The target is NrdH-redoxin from Bacillota: MDLKQVIFFAQKNGYETVEKLNNWNGYECYEPIMDSKKETEIGPPLLILVKGDKIRMSTPEEAFQQMDKC

The starting antibody Fv, numbered sequentially along each chain: VH: EVKLQESGPSLVKPSQTLSLTCSVTGDSIDLNSWSWIRQFPGNRLEYMGFVGFDGGTHYNPSLKSRISITRDTSKNQYYLDLNSVTTEDTAVYYCANGLLDYWGQGTTVTVSS VL: DIELTQSPATLSVTPGNSVSISCRASQSLLSKYKIQLLFWYQQKSHESPRLLIKYASELASGIPSRFSGSGSGTDFTLSINSVETEDLAVYFCQQSITSLDTFGGGTKLEIK

Computed backbone of the complex, before any changes:
């Protein structure tokens, strides 16, 4: 999946952009990044997970495991 | 594969609340966003709104006073409530994912006395 | 709201010939990340819309190569090369540049 398409998904979900992370558990992983001008906190840290043509948010557990494995 | 299926009444009286259910399989409803779209007689499509992965909602401003989109993550379902319907709300109602690449089959709702 | 104006409203074509459908937007659909947020759908009678073209020009999965999309900014085109009888449908453009997705009015393709 092209980076621009992942950015579009992130923006549809209230984020500004993404940063590519190391792959995890067969997923391409992205950190969603908020617009710096927004001071609203969004819940626990989550990732965007891509496998083939499918894209979704991670669970908190998946995000933790990805960060722990890196 | 993600599959969506609408269910609910096919006939609703004016002034009542239209209530529809979308059942989702192949994805967890709290890990994506989910939309409602309707199609009027004559083919015009109208995006109604969505519920996000965090439960946040976004509505078409033309419907904002009448629409509610909710979800039940334990049932993997999300819902449409449209209050105070008129005959102008007669349409085929579709559920779809947030990127609009997976759609349900649609359910026809007629608003009539 | 972003208005999408499709033309023509109806097309009649003999199988094997090619057609083009226009979609014009009331403002640019180019995102700041250089993505054309314009999509094309096919809807056959008694079916839900089916995604054909993503991002103005990218074929969706499983779509025959006789379909193609082009255009940028405010002017977009769906082309069908060598139309087949199963292409009888209504075709819609859709935009996602704003938080409120909107659709074009549709173009009915009739087969002679």
């Amino acid at each position: 999946m092209d980076l621009k398409q992942v950015i579009f998904f992130a923006q549809k979900n209230g984020y500004e952009t993404v940063e590519k992370l190391n792959n995890w558990n067969g997923y391409e992983c992205y950190e969603p990044i908020m617009d710096s001008k927004k001071e609203t906190e969004i819940g626990p840290p989550l990732l965007i997970l891509v496998k083939g043509d499918k894209i979704r948010m991670s669970t908190p557990e998946e995000a933790f495991q990805q960060m722990d494995k890196c | 594969e993600v599959k969506l299926q609408e269910s609910g009444p096919s006939l609703v009286k004016p002034s009542q609340t239209l209530s529809l259910t979308c059942s989702v399989t192949g994805d967890s409803i709290d890990l994506n966003s989910w939309s409602w779209i309707r199609q009027f007689p004559g083919n015009r499509l109208e995006y109604m709104g969505f519920v996000g992965f965090d439960g946040g909602t976004h509505y078409n401003p033309s419907l904002k006073s009448r629409i509610s989109i909710t979800r039940d993550t334990s049932k993997n379902q999300y819902y449409l409530d449209l209050n105070s319907v008129t005959t102008e709300d007669t349409a085929v109602y579709y559920c779809a994912n947030g990127l609009l690449d997976y759609w349900g089959q649609g359910t026809t709702v007629t608003v009539s006395s | 709201d972003i208005e999408l104006t499709q033309s023509p409203a109806t097309l009649s074509v003999t199988p094997g010939n090619s057609v083009s459908i226009s979609c014009r937007a009331s403002q640019s659909l180019l995102s700041k990340y250089k993505i054309q947020l314009l999509f094309w759908y096919q809807q056959k009678s008694h079916e839900s819309p089916r995604l054909l073209i993503k991002y103005a020009s990218e074929l969706a999965s499983g779509i025959p190569s006789r379909f193609s999309g082009s255009g940028s900014g405010t002017d977009f085109t769906l082309s069908i090369n060598s139309v087949e009888t199963e292409d009888l449908a209504v075709y819609f453009c859709q935009q996602s540049i704003t938080s409120l997705d909107t659709f074009g009015g549709g173009t009915k393709l009739e087969i002679k």

Every structure here, and every gain, loss or tie, is a computational estimate rather than a measurement.

The first round tries H:G26N + L:Y55R and brings a large predicted loss (H: and L: mark the binder's heavy and light chains; target residues have no prefix). H:G26, in CDR-H1, only grazes K54, whereas L:Y55, in CDR-L2, rests against Q5 and F8 on the target's helix. The variant cannot be placed reliably. A charged arginine may be a poor substitute for a ring beside F8, though either change could be responsible. The start remains the parent, the best design so far, on which each round builds.

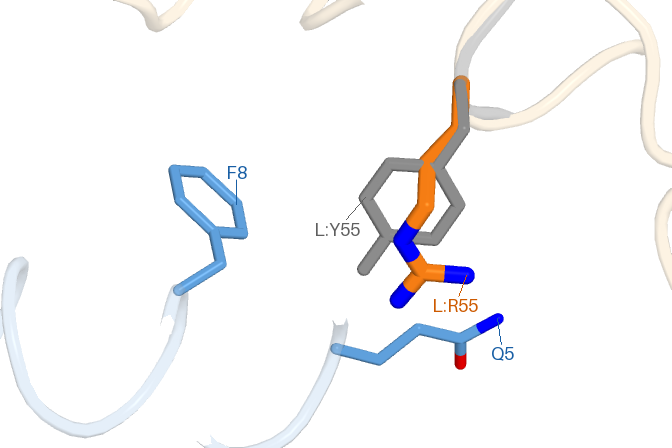
L:Y55R overlaid on the parent's pose near Q5 and F8, with the old side chain gray, the new one orange and target residues blue. Dashes in these pictures mark polar contacts in a single prediction; the description keeps to bonds found in a majority of the models.

With H:L31W + L:E58L, computed binding goes down sharply. In the parent, H:L31 of CDR-H1 lies against R56 and T59 and forms a backbone-to-backbone hydrogen bond with M57, while L:E58 of CDR-L2 hydrogen-bonds to Q5. No dependable pose emerges. Tryptophan might crowd the backbone pairing, and leucine's side chain cannot hydrogen-bond.

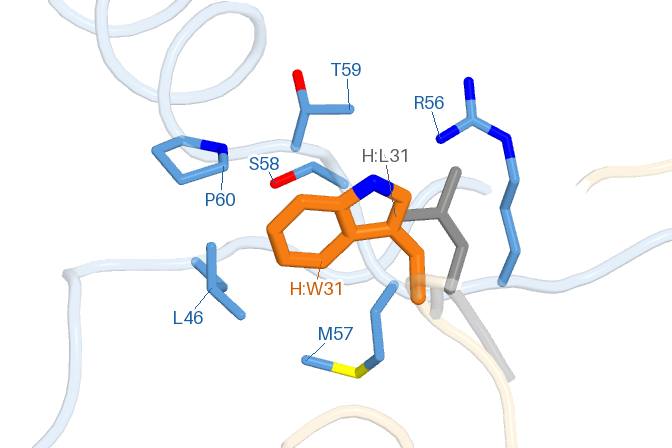
H:L31W beside R56, M57 and T59.

H:F53L + L:S96F ranks far worse than the parent. H:F53, in CDR-H2, nestles among N13, Y15, L46 and M57, and L:S96, in CDR-L3, touches F8. The variant's placement is uncertain, but the pair plausibly removes a ring where one fits and adds one where space is short.

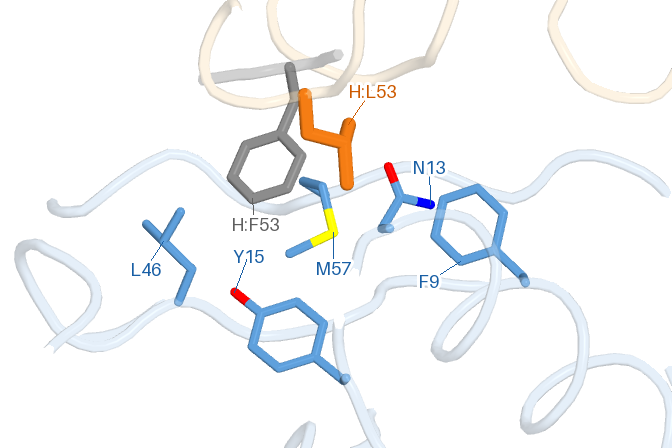
H:F53L overlaid on the parent's pose among N13, Y15, L46 and M57.

H:G52N + H:L99T gives a predicted gain and becomes the parent. H:G52, in CDR-H2, has no lasting contact; asparagine reaches N13 and hydrogen-bonds to its backbone. In CDR-H3, leucine's contact with F8 and F9 gives way to threonine's with F8 and K12. Elsewhere, H:S33 gains hydrogen bonds to K12 and N13, and L:Y33 shifts its packing from I7 and Q11 to E16. Backbone groups at a helix end often lack partners, so satisfying them may explain the gain, although neither change is tested alone.

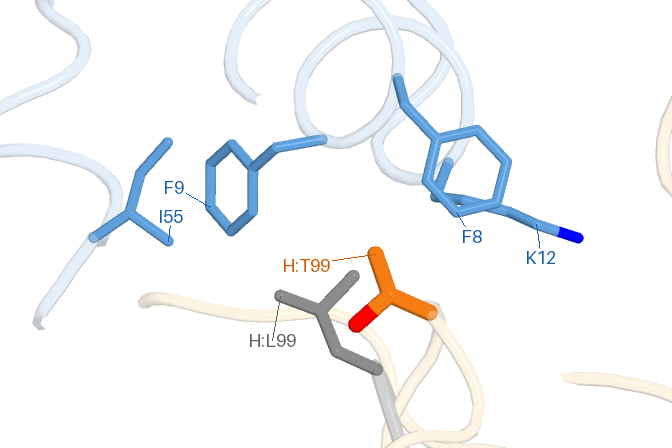
H:L99T with F8, F9 and K12.

L:F39V + L:Y55F ranks about the same, so the parent stays. Shrinking L:F39, in CDR-L1, gives up its contact with F8. Phenylalanine at L:55 still meets K4, Q5 and F8, and L:K54 picks up a hydrogen bond to Q5. The L:F39 ring and the L:Y55 hydroxyl both appear dispensable, unless opposing effects cancel.

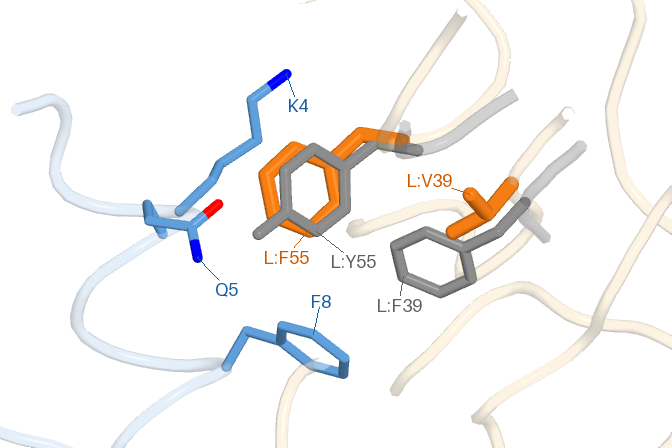
L:F39V + L:Y55F with K4, Q5 and F8.

H:S33A + L:Y33F is inferior by the score. Each change deletes a hydroxyl. In CDR-H1, H:S33 loses its bond to the K12 backbone, while its own backbone still bonds to N13. In CDR-L1, the ring at L:33 stays against E16 and T17 but no longer hydrogen-bonds to E16. Either missing bond could matter, and new packing between L:K32 and E16 apparently does not compensate.

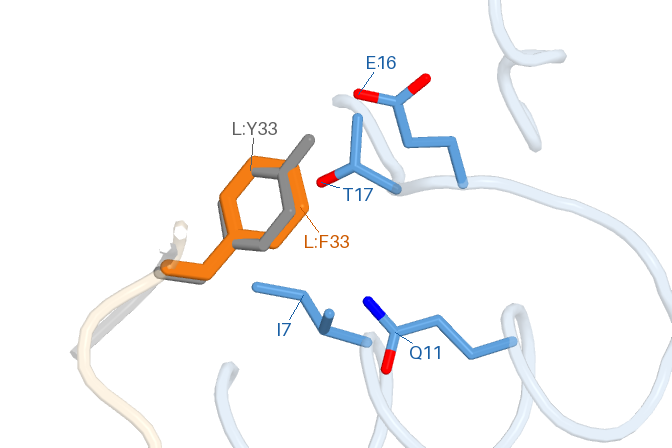
L:Y33F with I7, Q11, E16 and T17.

For L:Y33R + L:S96D, the result is a large predicted loss. The parent's tyrosine bonds to E16 and its serine touches F8, but the variant has no trustworthy pose to compare. Arginine might seem a natural partner for E16; any benefit could be outweighed by the cost of burying a charged aspartate against F8.

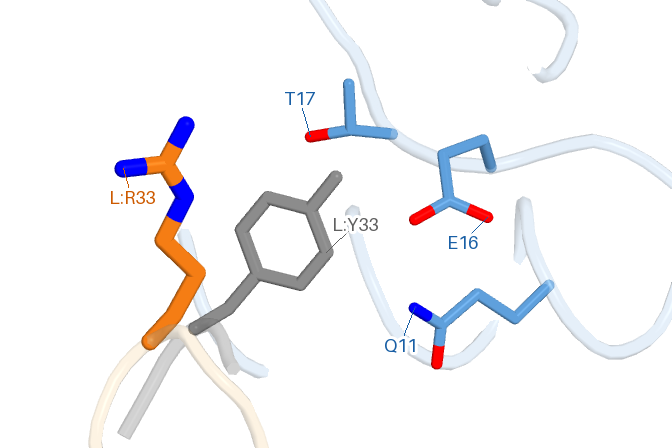
L:Y33R overlaid on the parent's pose near Q11, E16 and T17.

L:Y33L + L:D101Y sends computed binding steeply down. Leucine cannot keep tyrosine's hydrogen bond to E16, and replacing L:D101, in CDR-L3, removes the charge that forms a salt bridge with K12. Losing these polar partners is a reasonable explanation, though the new complex is too uncertain to confirm it.

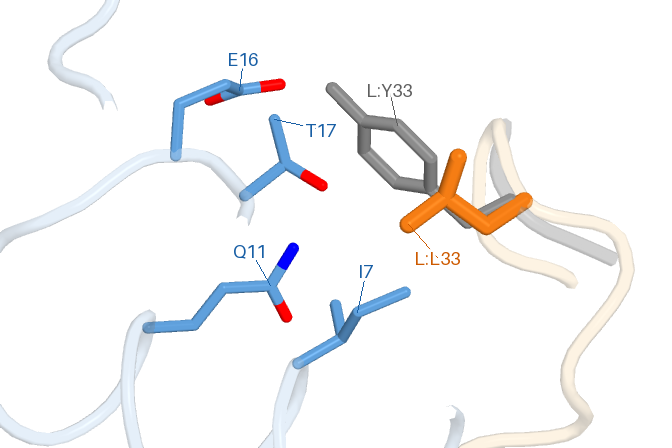
L:Y33L overlaid on the parent's pose near I7, Q11, E16 and T17.

H:D30T + H:L31H is superior by the score and is carried forward. In CDR-H1, H:D30 has no stable contact, and threonine merely brushes M57. Histidine keeps leucine's contact with R56 and the backbone bond to M57, but gives up packing against M57 and T59. Meanwhile L:Y33 regains I7. These contacts do not clearly explain the gain.

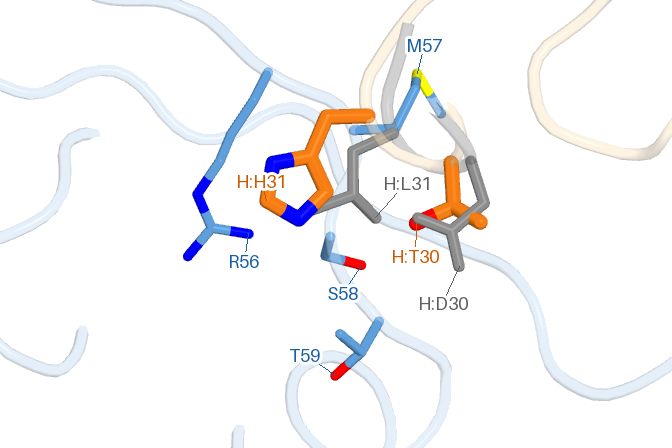
H:D30T + H:L31H beside R56, M57, S58 and T59.

The CDR-H3 pair H:G98N + H:T99F ranks worse. Where glycine only skims K12, asparagine lies against it and hydrogen-bonds to it, and phenylalanine adds F9 to threonine's partners, F8 and K12. However, H:S33 trades its bond to the K12 backbone for one to N13, and packing is lost between H:N52 and N13 and between L:Y33 and E16. The added bulk may disturb its neighbours: new contacts need not make a better design.

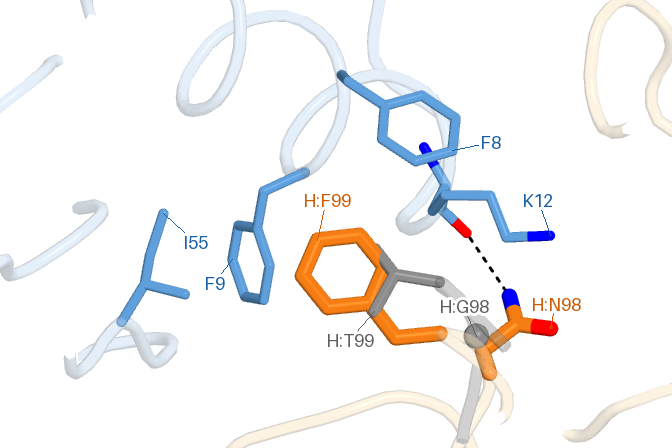
H:G98N + H:T99F with F8, F9 and K12.

L:E58D + L:S96L is far inferior by the score. In this parent, L:E58 forms a salt bridge with K4 and a hydrogen bond with Q5, close to the like-charged D2. The variant cannot be positioned with confidence. A shorter acid may fail to reach those partners, or leucine may crowd F8 where serine fits.

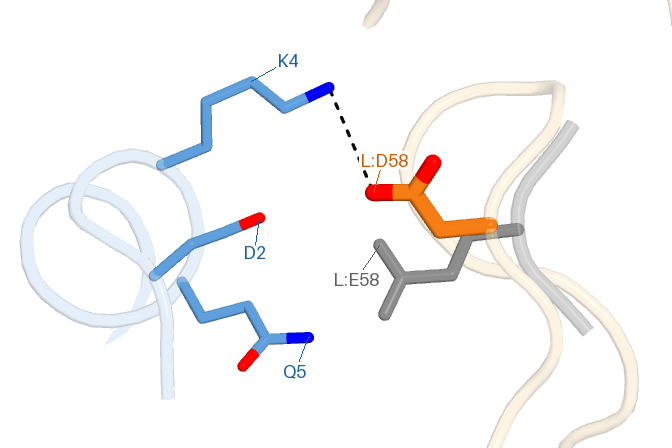
L:E58D with D2, K4 and Q5.

A round with H:N32V + L:Y33F produces a large predicted loss. Valine at H:32, in CDR-H1, touches F9 as asparagine does. Phenylalanine keeps I7, E16 and T17 as neighbours but again lacks the hydrogen bond to E16. That hints at the bond's value, though the contacts leave the size of the drop unexplained.

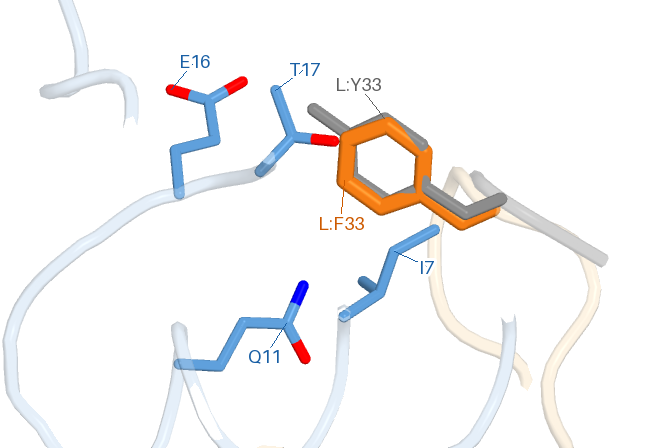
L:Y33F beside I7, Q11, E16 and T17.

With H:S33G + L:S96G, the design ranks far worse. H:33 loses its bond to the K12 backbone, L:96 is left only grazing F8 and K12, and L:Y33 loses its packing against E16. Glycine also makes loops more flexible, which may add to the cost of removing these small side chains.

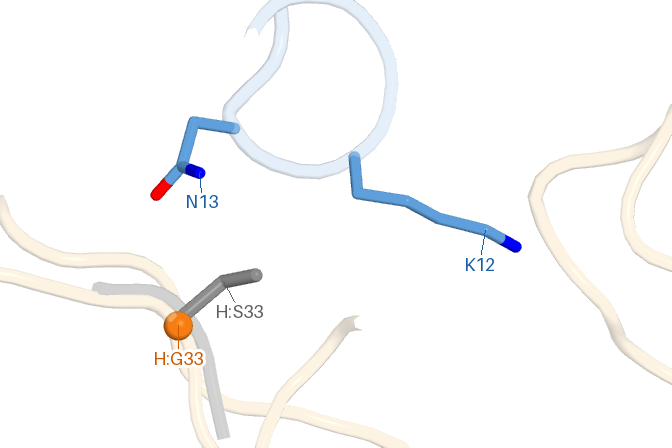
H:S33G with K12 and N13.

With H:N32Q + L:Y33Q, computed binding goes up, and this design becomes the parent. H:Q32 preserves the contact with F9. L:Q33 lies against I7 and T17, keeps the hydrogen bond to E16 and adds one to Q11, while L:K32 switches its salt bridge from E16 to D35. Glutamine's amide both donates and accepts hydrogen bonds, which may suit this polar patch, but the two changes share the credit.

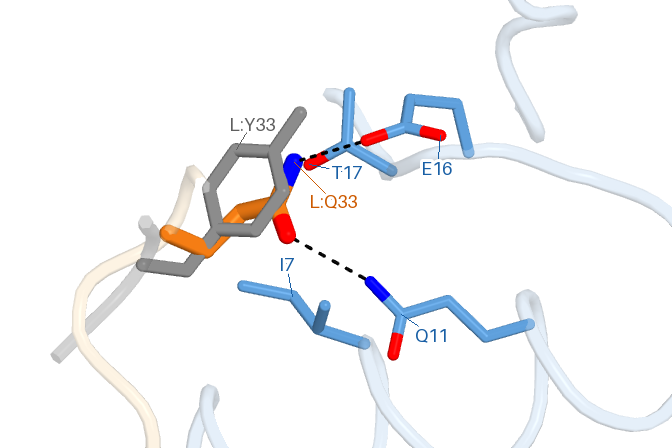
L:Y33Q with I7, Q11, E16 and T17.

H:Q32D + H:S33G yields a predicted loss. Aspartate stays against F9 and adds a hydrogen bond to N13, but glycine forfeits the bond to the K12 backbone, and L:Q33 loses touch with T17. Once more, removing the H:S33 hydroxyl accompanies a decline, although always alongside another change.

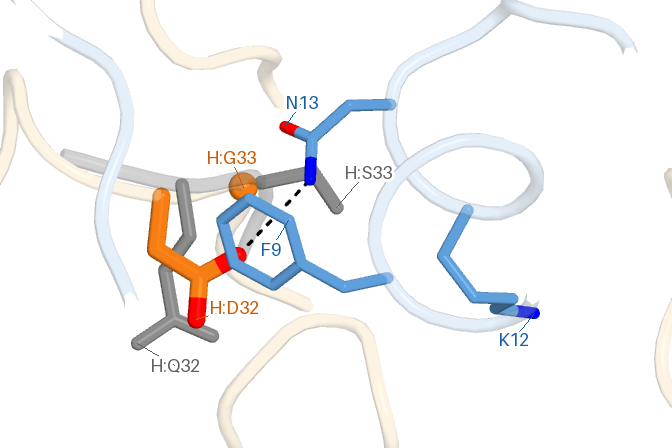
H:Q32D + H:S33G with F9, K12 and N13.

H:Q32L + L:E58F proves far inferior by the score. Leucine keeps F9 and also reaches R56, while phenylalanine replaces the salt bridge to K4 with simple packing. H:S33 exchanges its earlier bonds to K12 and N13 for a side-chain bond to N13. Extra hydrophobic contact and relief from repulsion by D2 seem not to repay the lost polar interactions.

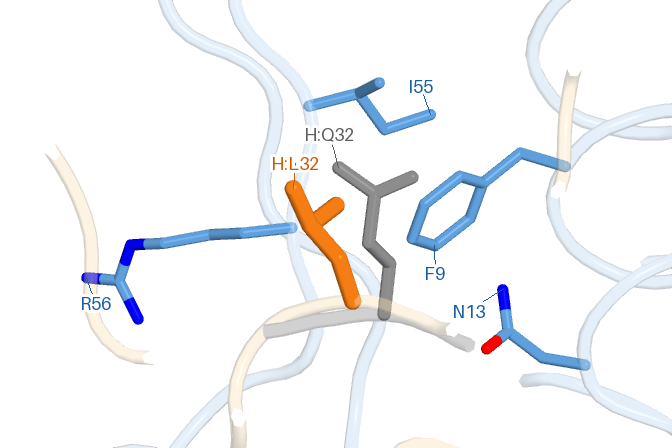
H:Q32L with F9, N13, I55 and R56.

H:G98N + L:K34D leaves computed binding essentially level, and the parent is kept. Neither residue at L:34, in CDR-L1, makes lasting contact. H:N98 again lies against K12 and bonds to its backbone, while H:S33 swaps that bond for one to N13. H:N52 loses its packing with N13, and H:T99 gains F9. This looks like an even exchange, and suggests that H:T99F drove the earlier loss with H:G98N, though the parents differ.

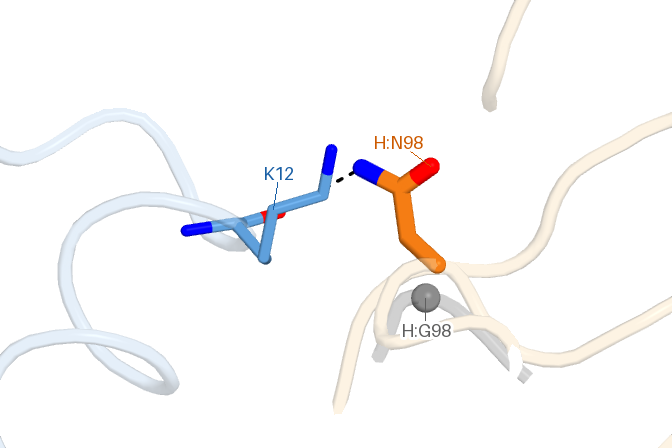
H:G98N beside K12.

The best design overall ranks far better than the start and carries H:D30T + H:L31H + H:N32Q + H:G52N + H:L99T + L:Y33Q: VH: EVKLQESGPSLVKPSQTLSLTCSVTGDSITHQSWSWIRQFPGNRLEYMGFVNFDGGTHYNPSLKSRISITRDTSKNQYYLDLNSVTTEDTAVYYCANGTLDYWGQGTTVTVSS VL: DIELTQSPATLSVTPGNSVSISCRASQSLLSKQKIQLLFWYQQKSHESPRLLIKYASELASGIPSRFSGSGSGTDFTLSINSVETEDLAVYFCQQSITSLDTFGGGTKLEIK

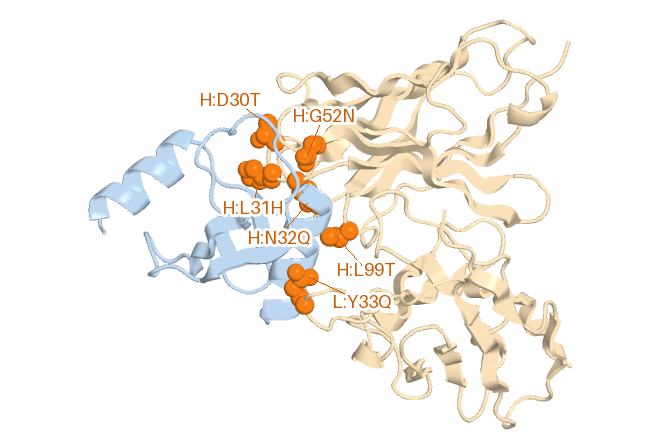
The whole final complex, with the target pale blue, the binder pale orange and side chains that differ from the start as orange spheres.

The predictions favor a binder that surrounds F8 on the target's helix and supplies polar partners nearby, though paired changes make each preference an inference. Around F8, they favor an aromatic ring at L:55, leucine at L:37 and small side chains at H:99 and L:96, here threonine and serine; L:F39 seems more negotiable. At the helix end, the H:S33 hydroxyl and H:N52 amide bond to the backbone of K12 and N13, while the acids L:E58 and L:D101 pair with K4 and K12.

On the flanks, the favored design has glutamine at L:33 bonding to Q11 and E16, glutamine at H:32 against F9, phenylalanine at H:53 among Y15, L46 and M57, and histidine at H:31 with its backbone paired to M57. The predictions argue against bulk, charge or glycine at L:96, a large ring at H:99, removing the H:S33 hydroxyl, and hydrophobic replacements for the polar groups at H:32, L:33, L:58 and L:101.